# Fitting a minibinder to the copper chaperone PCu(A)C

An exposed strand edge poses a double chemical problem. Its backbone needs hydrogen-bond partners, while the side chains around it need neighbors of suitable size and polarity. At this site on the copper chaperone PCu(A)C from Rhodobacterales, nonpolar methionines lie among histidines and charged residues, and a binder must accommodate them all.

Target sequence: MSFTYKMLATVTAVTLATAAWAQDSITVEDAYARSSGKSAKAGAAFMMIQNLGETDDRLIAAESDVAARVELHTHQVDDNGVAKMLHVEEGFVIPAGETHMLKRGGDHVMFMGISAPFEQGATVPVTLVFEKAGEIVVDIPVDLERKGDHGSHNH

Starting binder: MKKYFGHEFLPNKKLKMVLIFKDDNGKVLKEFEFYIHESKEPSEEEIKIFKEALMFTVNEVLQ

Predicted starting complex, target first:
């Protein structure tokens, strides 16, 4: 006669669920994507990236199957008024405790060779690769009605 | 107003693309440069893709 109660192993799994949130410290907020026209072959994504951690991180790459090439780009205007659009190979620093903006007229994710125009209400899956936080997958909504920086309201 | 495109594959593995807007007298009104990393000289099809990326950026990202 034996009392074989096999019930004891359920306690340890709870602590592992918090590691991704606490260790990563990176949140992506208010993301949106757009392309233009019915024959668009290019698009962009914009977002806020918040670093809640105590050390700087860096967005070093973005990846997505929706485009032939996905890059981190920025824009500069030189002393002659020439607008220069640049692949930022070193990525974007996300300073500790700060929010870094990817916005129109600034840093952004660029999609080149998209297979179809982005349509209002669809989502674009993007993998953001951080130097310290690793990979974060974001399903970015398409918003063709967004006209300004983050926080704008439609009227 | 007239629009001019050009491109040049540079020795440092970058494609430089240029878009220039001129008035009727040939005065440059606006100039845009787009730099794309390429391991080899792009095909004509790739140039079309990058030209569309430049136009998108001018019209939708910088506006």
């Amino acid at each position: 006669m034996s009392f074989t109660y096999k019930m004891l192993a359920t306690v340890t799994a709870v602590t592992l669920a918090t590691a991704a949130w606490a260790q990563d410290s990176i949140t992506v907020e208010d993301a949106y994507a757009r392309s233009s026209g019915k024959s668009a072959k290019a698009g962009a994504a914009f977002m806020m990236i918040q670093n809640l951690g105590e050390t700087d991180d860096r967005l070093i790459a973005a990846e997505s199957d929706v485009a032939a090439r996905v890059e981190l780009h920025t824009h500069q205007v030189d002393d002659n008024g020439v607008a220069k659009m640049l692949h930022v190979e070193e990525g974007f620093v996300i300073p500790a405790g700060e929010t870094h903006m990817l916005k129109r007229g600034g840093d952004h994710v660029m999609f080149m060779g998209i297979s179809a125009p982005f349509e209002q209400g669809a989502t674009v899956p993007v993998t953001l690769v951080f130097e310290k936080a690793g990979e974060i997958v974001v399903d970015i909504p398409v918003d063709l009605e967004r006209k300004g920086d983050h926080g704008s309201h439609n009227h | 107003m007239k629009k001019y495109f050009g491109h040049e594959f540079l020795p440092n593995k970058k494609l430089k693309m240029v878009l220039i807007f001129k008035d009727d007298n040939g005065k440059v009104l606006k100039e845009f440069e787009f730099y794309i990393h390429e391991s080899k000289e792009p095909s004509e099809e790739e140039i079309k893709i990058f030209k569309e990326a430049l136009m998108f950026t001018v019209n939708e990202v910088l506006q």

The binder's third strand pairs with the backbone of target Ala83 and Met85, while its helix covers target Met85, Met110 and Met112. Every structure and effect on binding here comes from computation rather than experiment.

Each trial alters the baseline, meaning the best design so far. Target residues are labeled as such, and all others belong to the binder.

## Trial 1: p.Phe32Glu/p.Glu38Asp

This pair is predicted to weaken binding. Phe32, in the pairing strand, rests against target Ala83 and Met85, whereas glutamate only grazes target His75 and Ala83. In the following loop, Asp38 preserves the salt bridge to target Arg69, so the likelier cost is replacing a ring with a charge on a nonpolar patch.

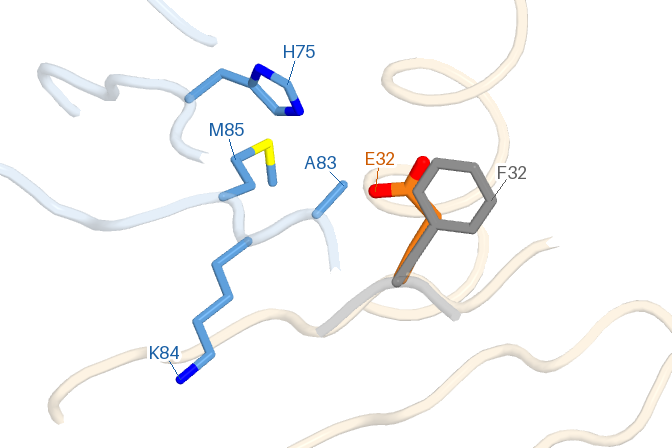
p.Phe32Glu near target His75, Ala83 and Met85, with the old side chain gray, the new one orange and target residues blue. Each close-up shows one of several predicted models, with close polar atoms joined by dashes; the text goes by what most predictions agree on, which may be fewer bonds.

## Trial 2: p.Glu33Asp/p.Thr57Ile

Predicted binding is reduced. Asp33 keeps the strand's backbone hydrogen bonds but, being one carbon shorter, loses both packing and a salt bridge with target Lys84. On the helix, Ile57 adds target Met110 to its contacts, yet Phe32 and Leu54 lose target Met85. Either change could be responsible.

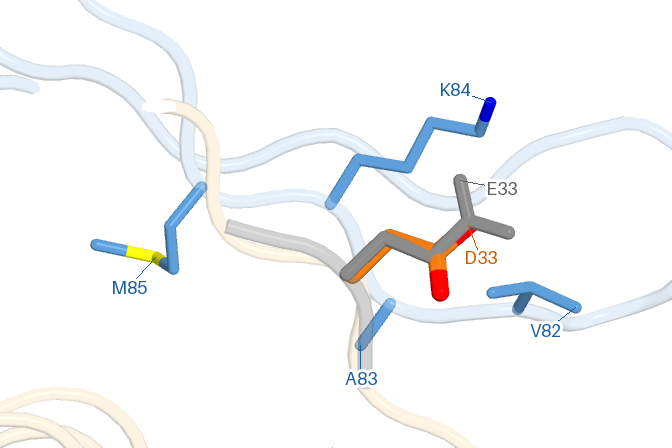
p.Glu33Asp beside target Val82, Ala83, Lys84 and Met85.

## Trial 3: p.Ile49Arg/p.Phe50Glu

These changes are predicted to weaken binding greatly. In the baseline helix, Ile49 and Phe50 both cover target Met112. The variant cannot be placed reliably on the target, so its contacts are unknown, though two charged side chains are plausibly poor partners for a methionine.

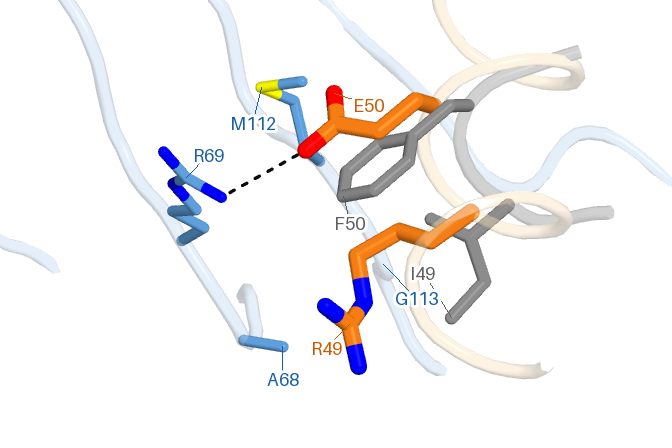
p.Ile49Arg/p.Phe50Glu with target Ala68, Arg69, Met112 and Gly113.

## Trial 4: p.His7Asn/p.Thr57Trp

Predicted binding is greatly improved, and both changes enter the baseline. Where Thr57 meets only target Met85, the broad tryptophan ring spans target His75, Ala83, Lys84, Met85 and Met110. This coverage probably outweighs the loss of target Met85 by Phe32, Leu54 and Leu62. Position 7, in the first strand, has no stable target contact before or after, although an indirect contribution remains possible.

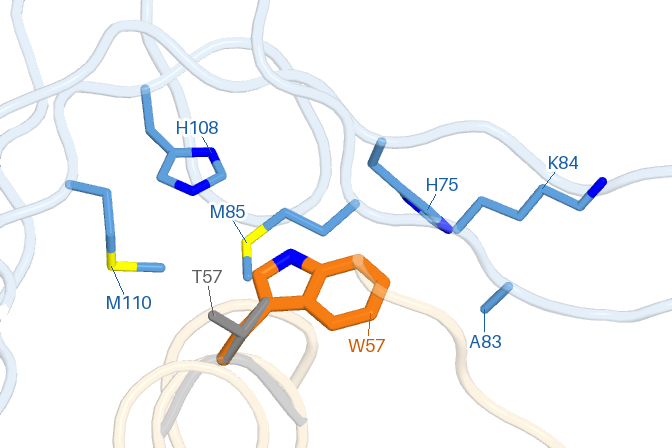
p.Thr57Trp among target His75, Ala83, Lys84, Met85 and Met110.

## Trial 5: p.Glu38Arg/p.Phe56Asn

The pair leaves predicted binding about the same, so the baseline stands. Arg38 replaces a salt bridge with a like charge near target Arg69. On the helix, Asn56 retains only target Ala42 from the wide patch under Phe56. New strand contacts, including a backbone hydrogen bond from Tyr35 to target His87, may offset these apparent losses.

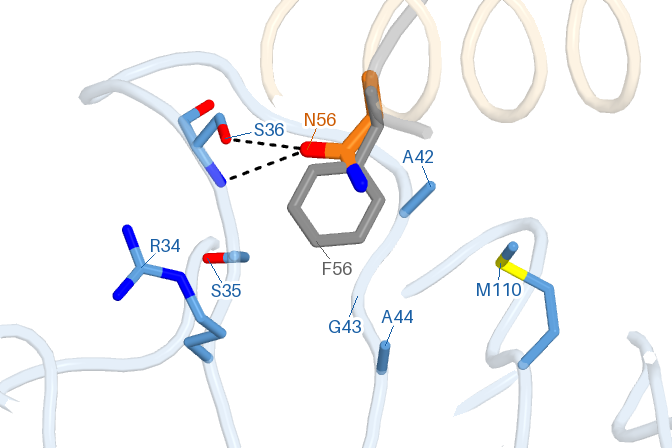
p.Phe56Asn near target Arg34, Ser35, Ser36, Ala42 and Met110.

## Trial 6: p.Glu31Phe/p.Phe32Glu

Predicted binding is sharply reduced. Phe31 still lies against target Val82, but the backbone pairing of this position with target Ala83 disappears. Glu32 exchanges packing on that alanine for a hydrogen bond to its backbone. Together with trial 1, this suggests that glutamate suits position 32 poorly, though neither trial isolates it.

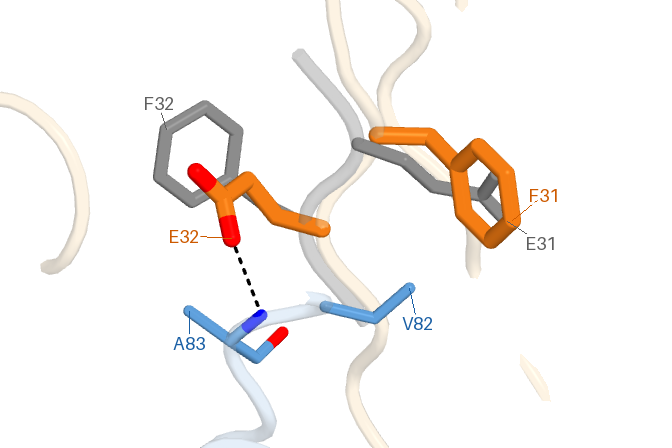
p.Glu31Phe/p.Phe32Glu beside target Val82 and Ala83.

## Trial 7: p.Leu54Tyr/p.Leu62Phe

Together, these helix changes are predicted to weaken binding markedly. Leu54 brushes target Met85, while tyrosine finds no lasting partner. Phe62 keeps target His75 and adds target Ala83, but Phe34 loses target Met112. The bulkier rings may disturb how the helix sits, although the contacts hardly explain so large a drop.

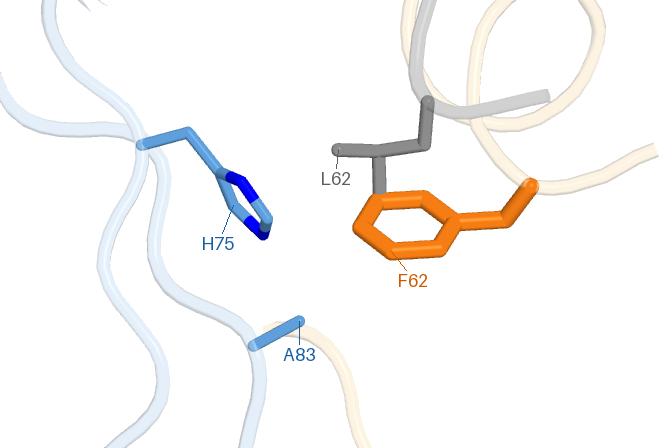
p.Leu62Phe near target His75 and Ala83, with the old binder overlaid on the new pose.

## Trial 8: p.Glu38Phe/p.Val61Gln

The prediction is for weaker binding. Phe38 gives up the salt bridge to target Arg69. Near the helix end, Val61 touches target Phe46 and His108 and makes a backbone hydrogen bond to target Gly105, whereas glutamine merely skims target His75. Trp57 and Leu62 also lose contacts, suggesting a looser fit along the helix.

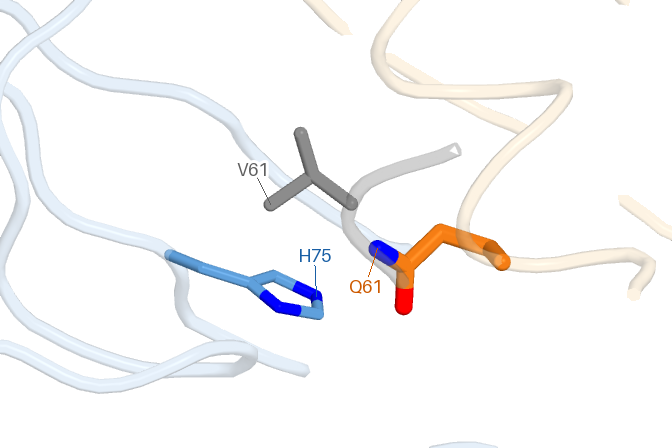
p.Val61Gln near target His75, with the old binder overlaid on the new pose.

## Trial 9: p.Glu33Gln/p.Glu38Leu

This pair is predicted to strengthen binding and is carried forward. Gln33 preserves the backbone pairing and, unlike aspartate, still reaches along target Lys84. Leu38 has only glancing contact with target Arg69. Both positions lose their salt bridges, while Glu60 gains one with target Arg104 and Val61 shifts to target His75. Length may therefore matter more than charge at position 33, but the source of the gain is unresolved.

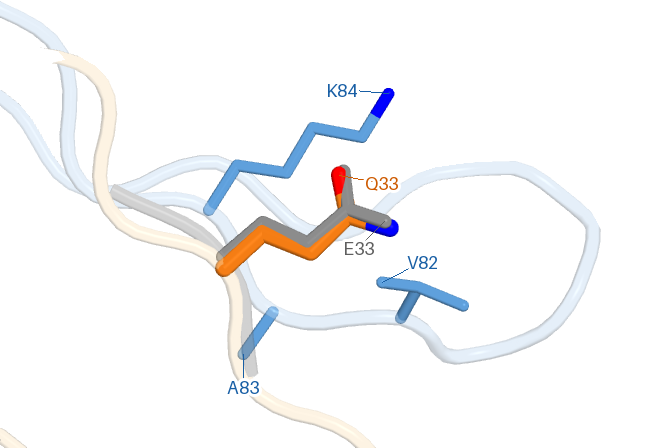
p.Glu33Gln beside target Val82, Ala83 and Lys84.

## Trial 10: p.Lys30Arg/p.Val61Gln

Predicted binding is essentially unchanged, and neither change is kept. Strand position 30 has no stable target contact with either side chain. Gln61 rests on target His75 just as valine now does, which may explain why it is tolerated in this baseline.

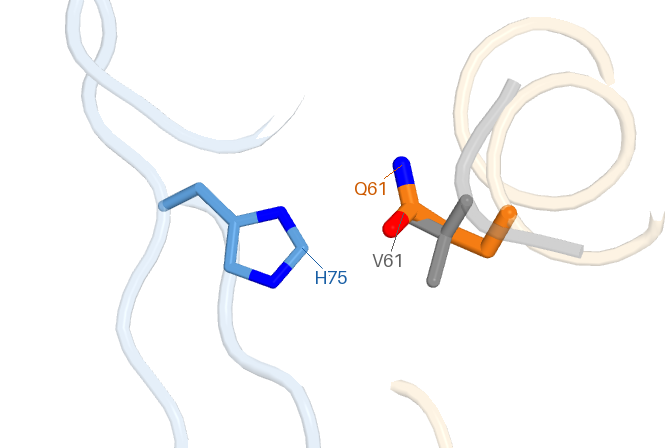
p.Val61Gln next to target His75.

## Trial 11: p.Phe34Ser/p.Phe50Leu

Removing these two rings makes little difference to predicted binding, and the baseline stays. Ser34 keeps target Met85 but loses target His73 and Met112, while Leu50 scarcely reaches target Arg69 and Met112. The strand may compensate, since Ile36 picks up target His73, and the backbones of Tyr35 and His37 hydrogen-bond to target His87.

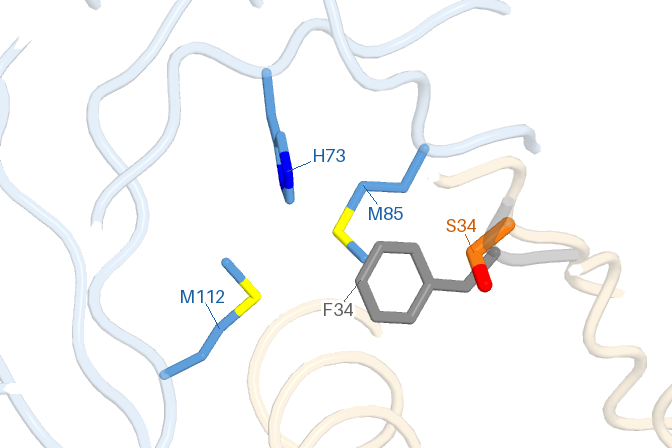
p.Phe34Ser near target His73, Met85 and Met112.

## Trial 12: p.Glu60Tyr/p.Val61Glu

These changes are predicted to weaken binding. Tyr60 lies against target Arg34, Phe46 and Arg104 but cannot reproduce glutamate's salt bridges to the two arginines. Glu61 leaves target His75 and forms no salt bridge of its own. Moving the negative charge one step along the helix apparently misplaces it.

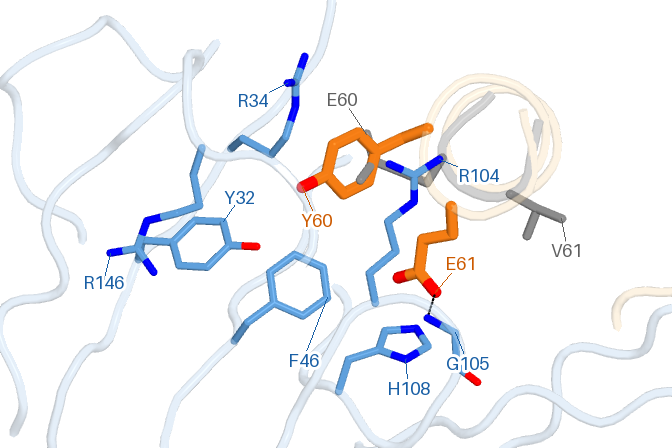
p.Glu60Tyr/p.Val61Glu among target Arg34, Phe46, Arg104 and Gly105.

## Trial 13: p.Leu15Phe/p.Leu54Phe

Predicted binding is improved, making this the new baseline. Position 15, in the second strand, still has no stable target contact, and Phe54 gains only a light touch on target Met85. Elsewhere, the backbones of Tyr35 and His37 gain hydrogen bonds to target His87. The rings may act through the binder's own packing, though their contributions cannot be separated.

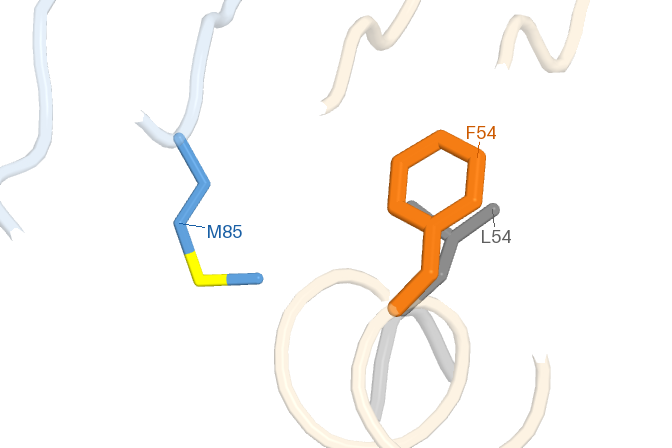
p.Leu54Phe near target Met85.

## Trial 14: p.His37Trp/p.Glu52Tyr

Here predicted binding is reduced. Trp37 lies against target His87 and Glu89 but lacks the hydrogen bonds that His37 makes to both. On the helix, Tyr52 contacts target Lys41 as glutamate does. Added aromatic surface seems a poor exchange for polar groups here.

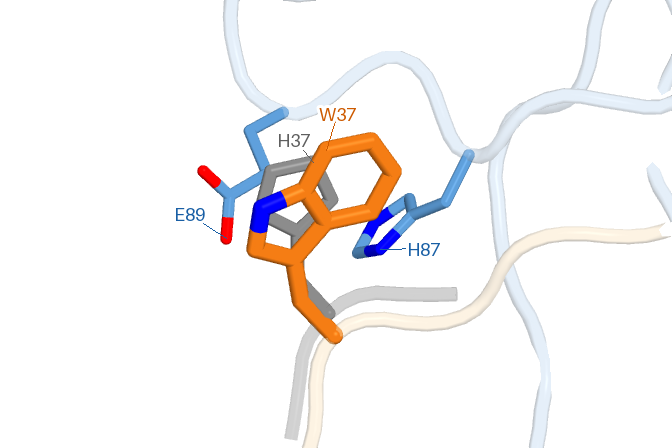
p.His37Trp beside target His87 and Glu89.

## Trial 15: p.Gln33Asp/p.Leu38Phe

The pair is predicted to weaken binding substantially. As in trial 2, Asp33 falls short of target Lys84. Phe38 contacts target Arg69 more fully than leucine, but neighboring His37 loses its hydrogen bonds to target His87 and Glu89. Losses at two points along the strand may add up.

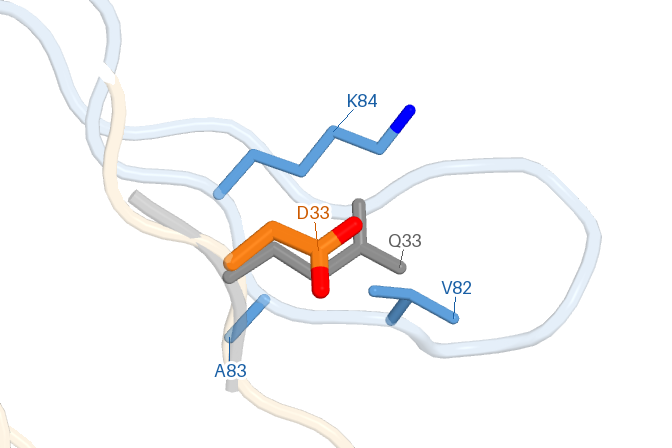
p.Gln33Asp beside target Val82, Ala83 and Lys84.

## Trial 16: p.His37Lys/p.Trp57Tyr

Weaker binding is predicted. Lys37 forms a salt bridge with target Glu89 but gives up backbone hydrogen bonds to target Arg69 and His87. Tyr57 hydrogen-bonds to target His75 and the backbone of target Lys84, yet no longer covers target Ala83. The new polar contacts apparently do not repay what is lost.

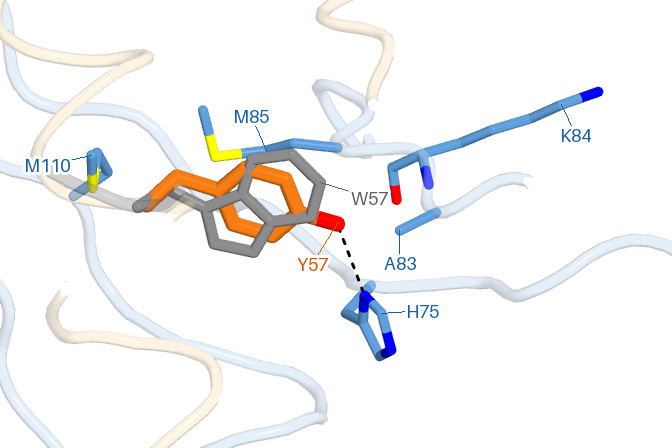
p.Trp57Tyr among target His75, Ala83, Lys84 and Met85.

## Trial 17: p.Phe34Ser/p.His37Asn

Predicted binding is greatly reduced. Ser34 loses target His73 while gaining a hydrogen bond to the backbone of target Met85, and Asn37 retains just a faint contact with target Glu89. Between them, Tyr35 loses its backbone pairing with target Met85 and His87, suggesting that this end of the strand comes loose.

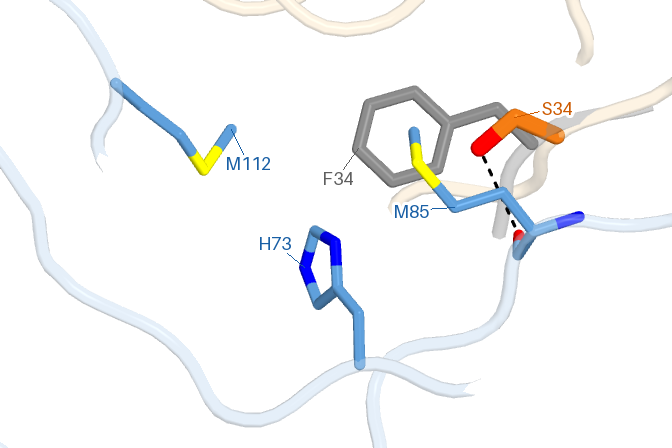
p.Phe34Ser with target His73, Met85 and Met112.

## Trial 18: p.His37Asn/p.Glu52Asp

Predicted binding holds roughly level, and the baseline is retained. Asn37 rests on target Glu89 without histidine's hydrogen bonds, and Asp52 keeps contact with target Lys41. Ser34 and Asn37 are thus each tolerated in other combinations, which suggests that their cost in trial 17 comes from having both at once.

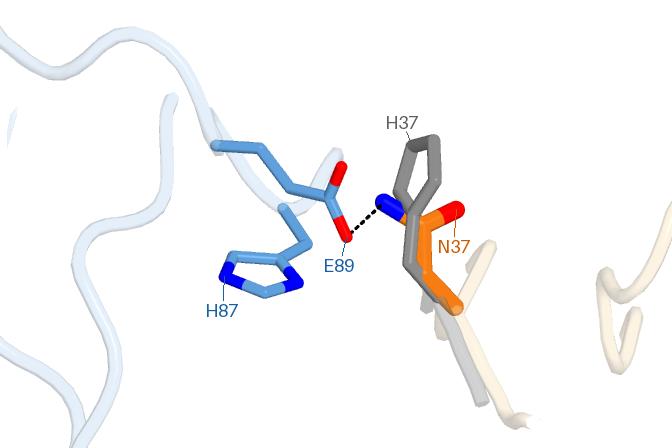
p.His37Asn beside target His87 and Glu89.

## The resulting design

The best design comes from trial 13 and carries p.His7Asn/p.Leu15Phe/p.Glu33Gln/p.Glu38Leu/p.Leu54Phe/p.Thr57Trp. Its interface is modelled with confidence, and its predicted binding is far stronger than that of the starting binder.

Final sequence: MKKYFGNEFLPNKKFKMVLIFKDDNGKVLKEFQFYIHLSKEPSEEEIKIFKEAFMFWVNEVLQ

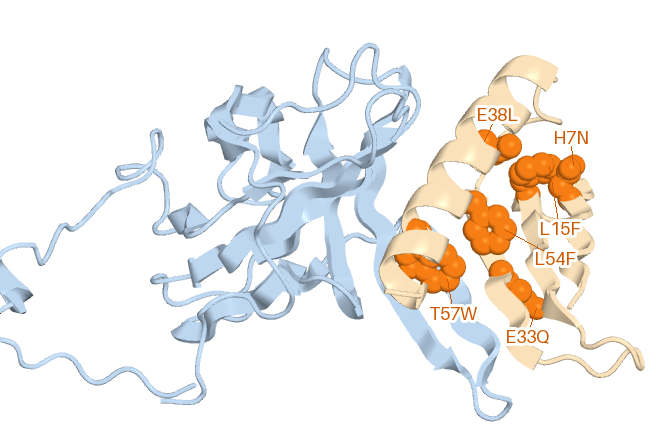
The final complex, with the target pale blue, the binder pale orange and side chains that differ from the start as orange spheres.

## What this target wants

The predictions favor a strand at positions 31 to 37 that pairs with the backbone of target Ala83, Met85 and His87. Along it, they favor phenylalanine at 32 and a side chain at 33 long enough to reach target Lys84, such as glutamine. Phe34 and a hydrogen-bonding His37 appear to back each other up.

On the helix, they favor nonpolar side chains at 49 and 50 near target Met112, a broad tryptophan at 57 over target Met85, and glutamate at 60 facing target Arg34 and Arg104. Phenylalanines at 15 and 54 help as a pair despite little direct contact, whereas the extensive contacts of Phe56 and the salt bridge at 38 appear replaceable.

The predictions argue against glutamate at 32, aspartate at 33, charges at both 49 and 50, Tyr54 with Phe62, and shrinking 34 and 37 together. Because every change is tested alongside another, each preference for a single residue remains an inference.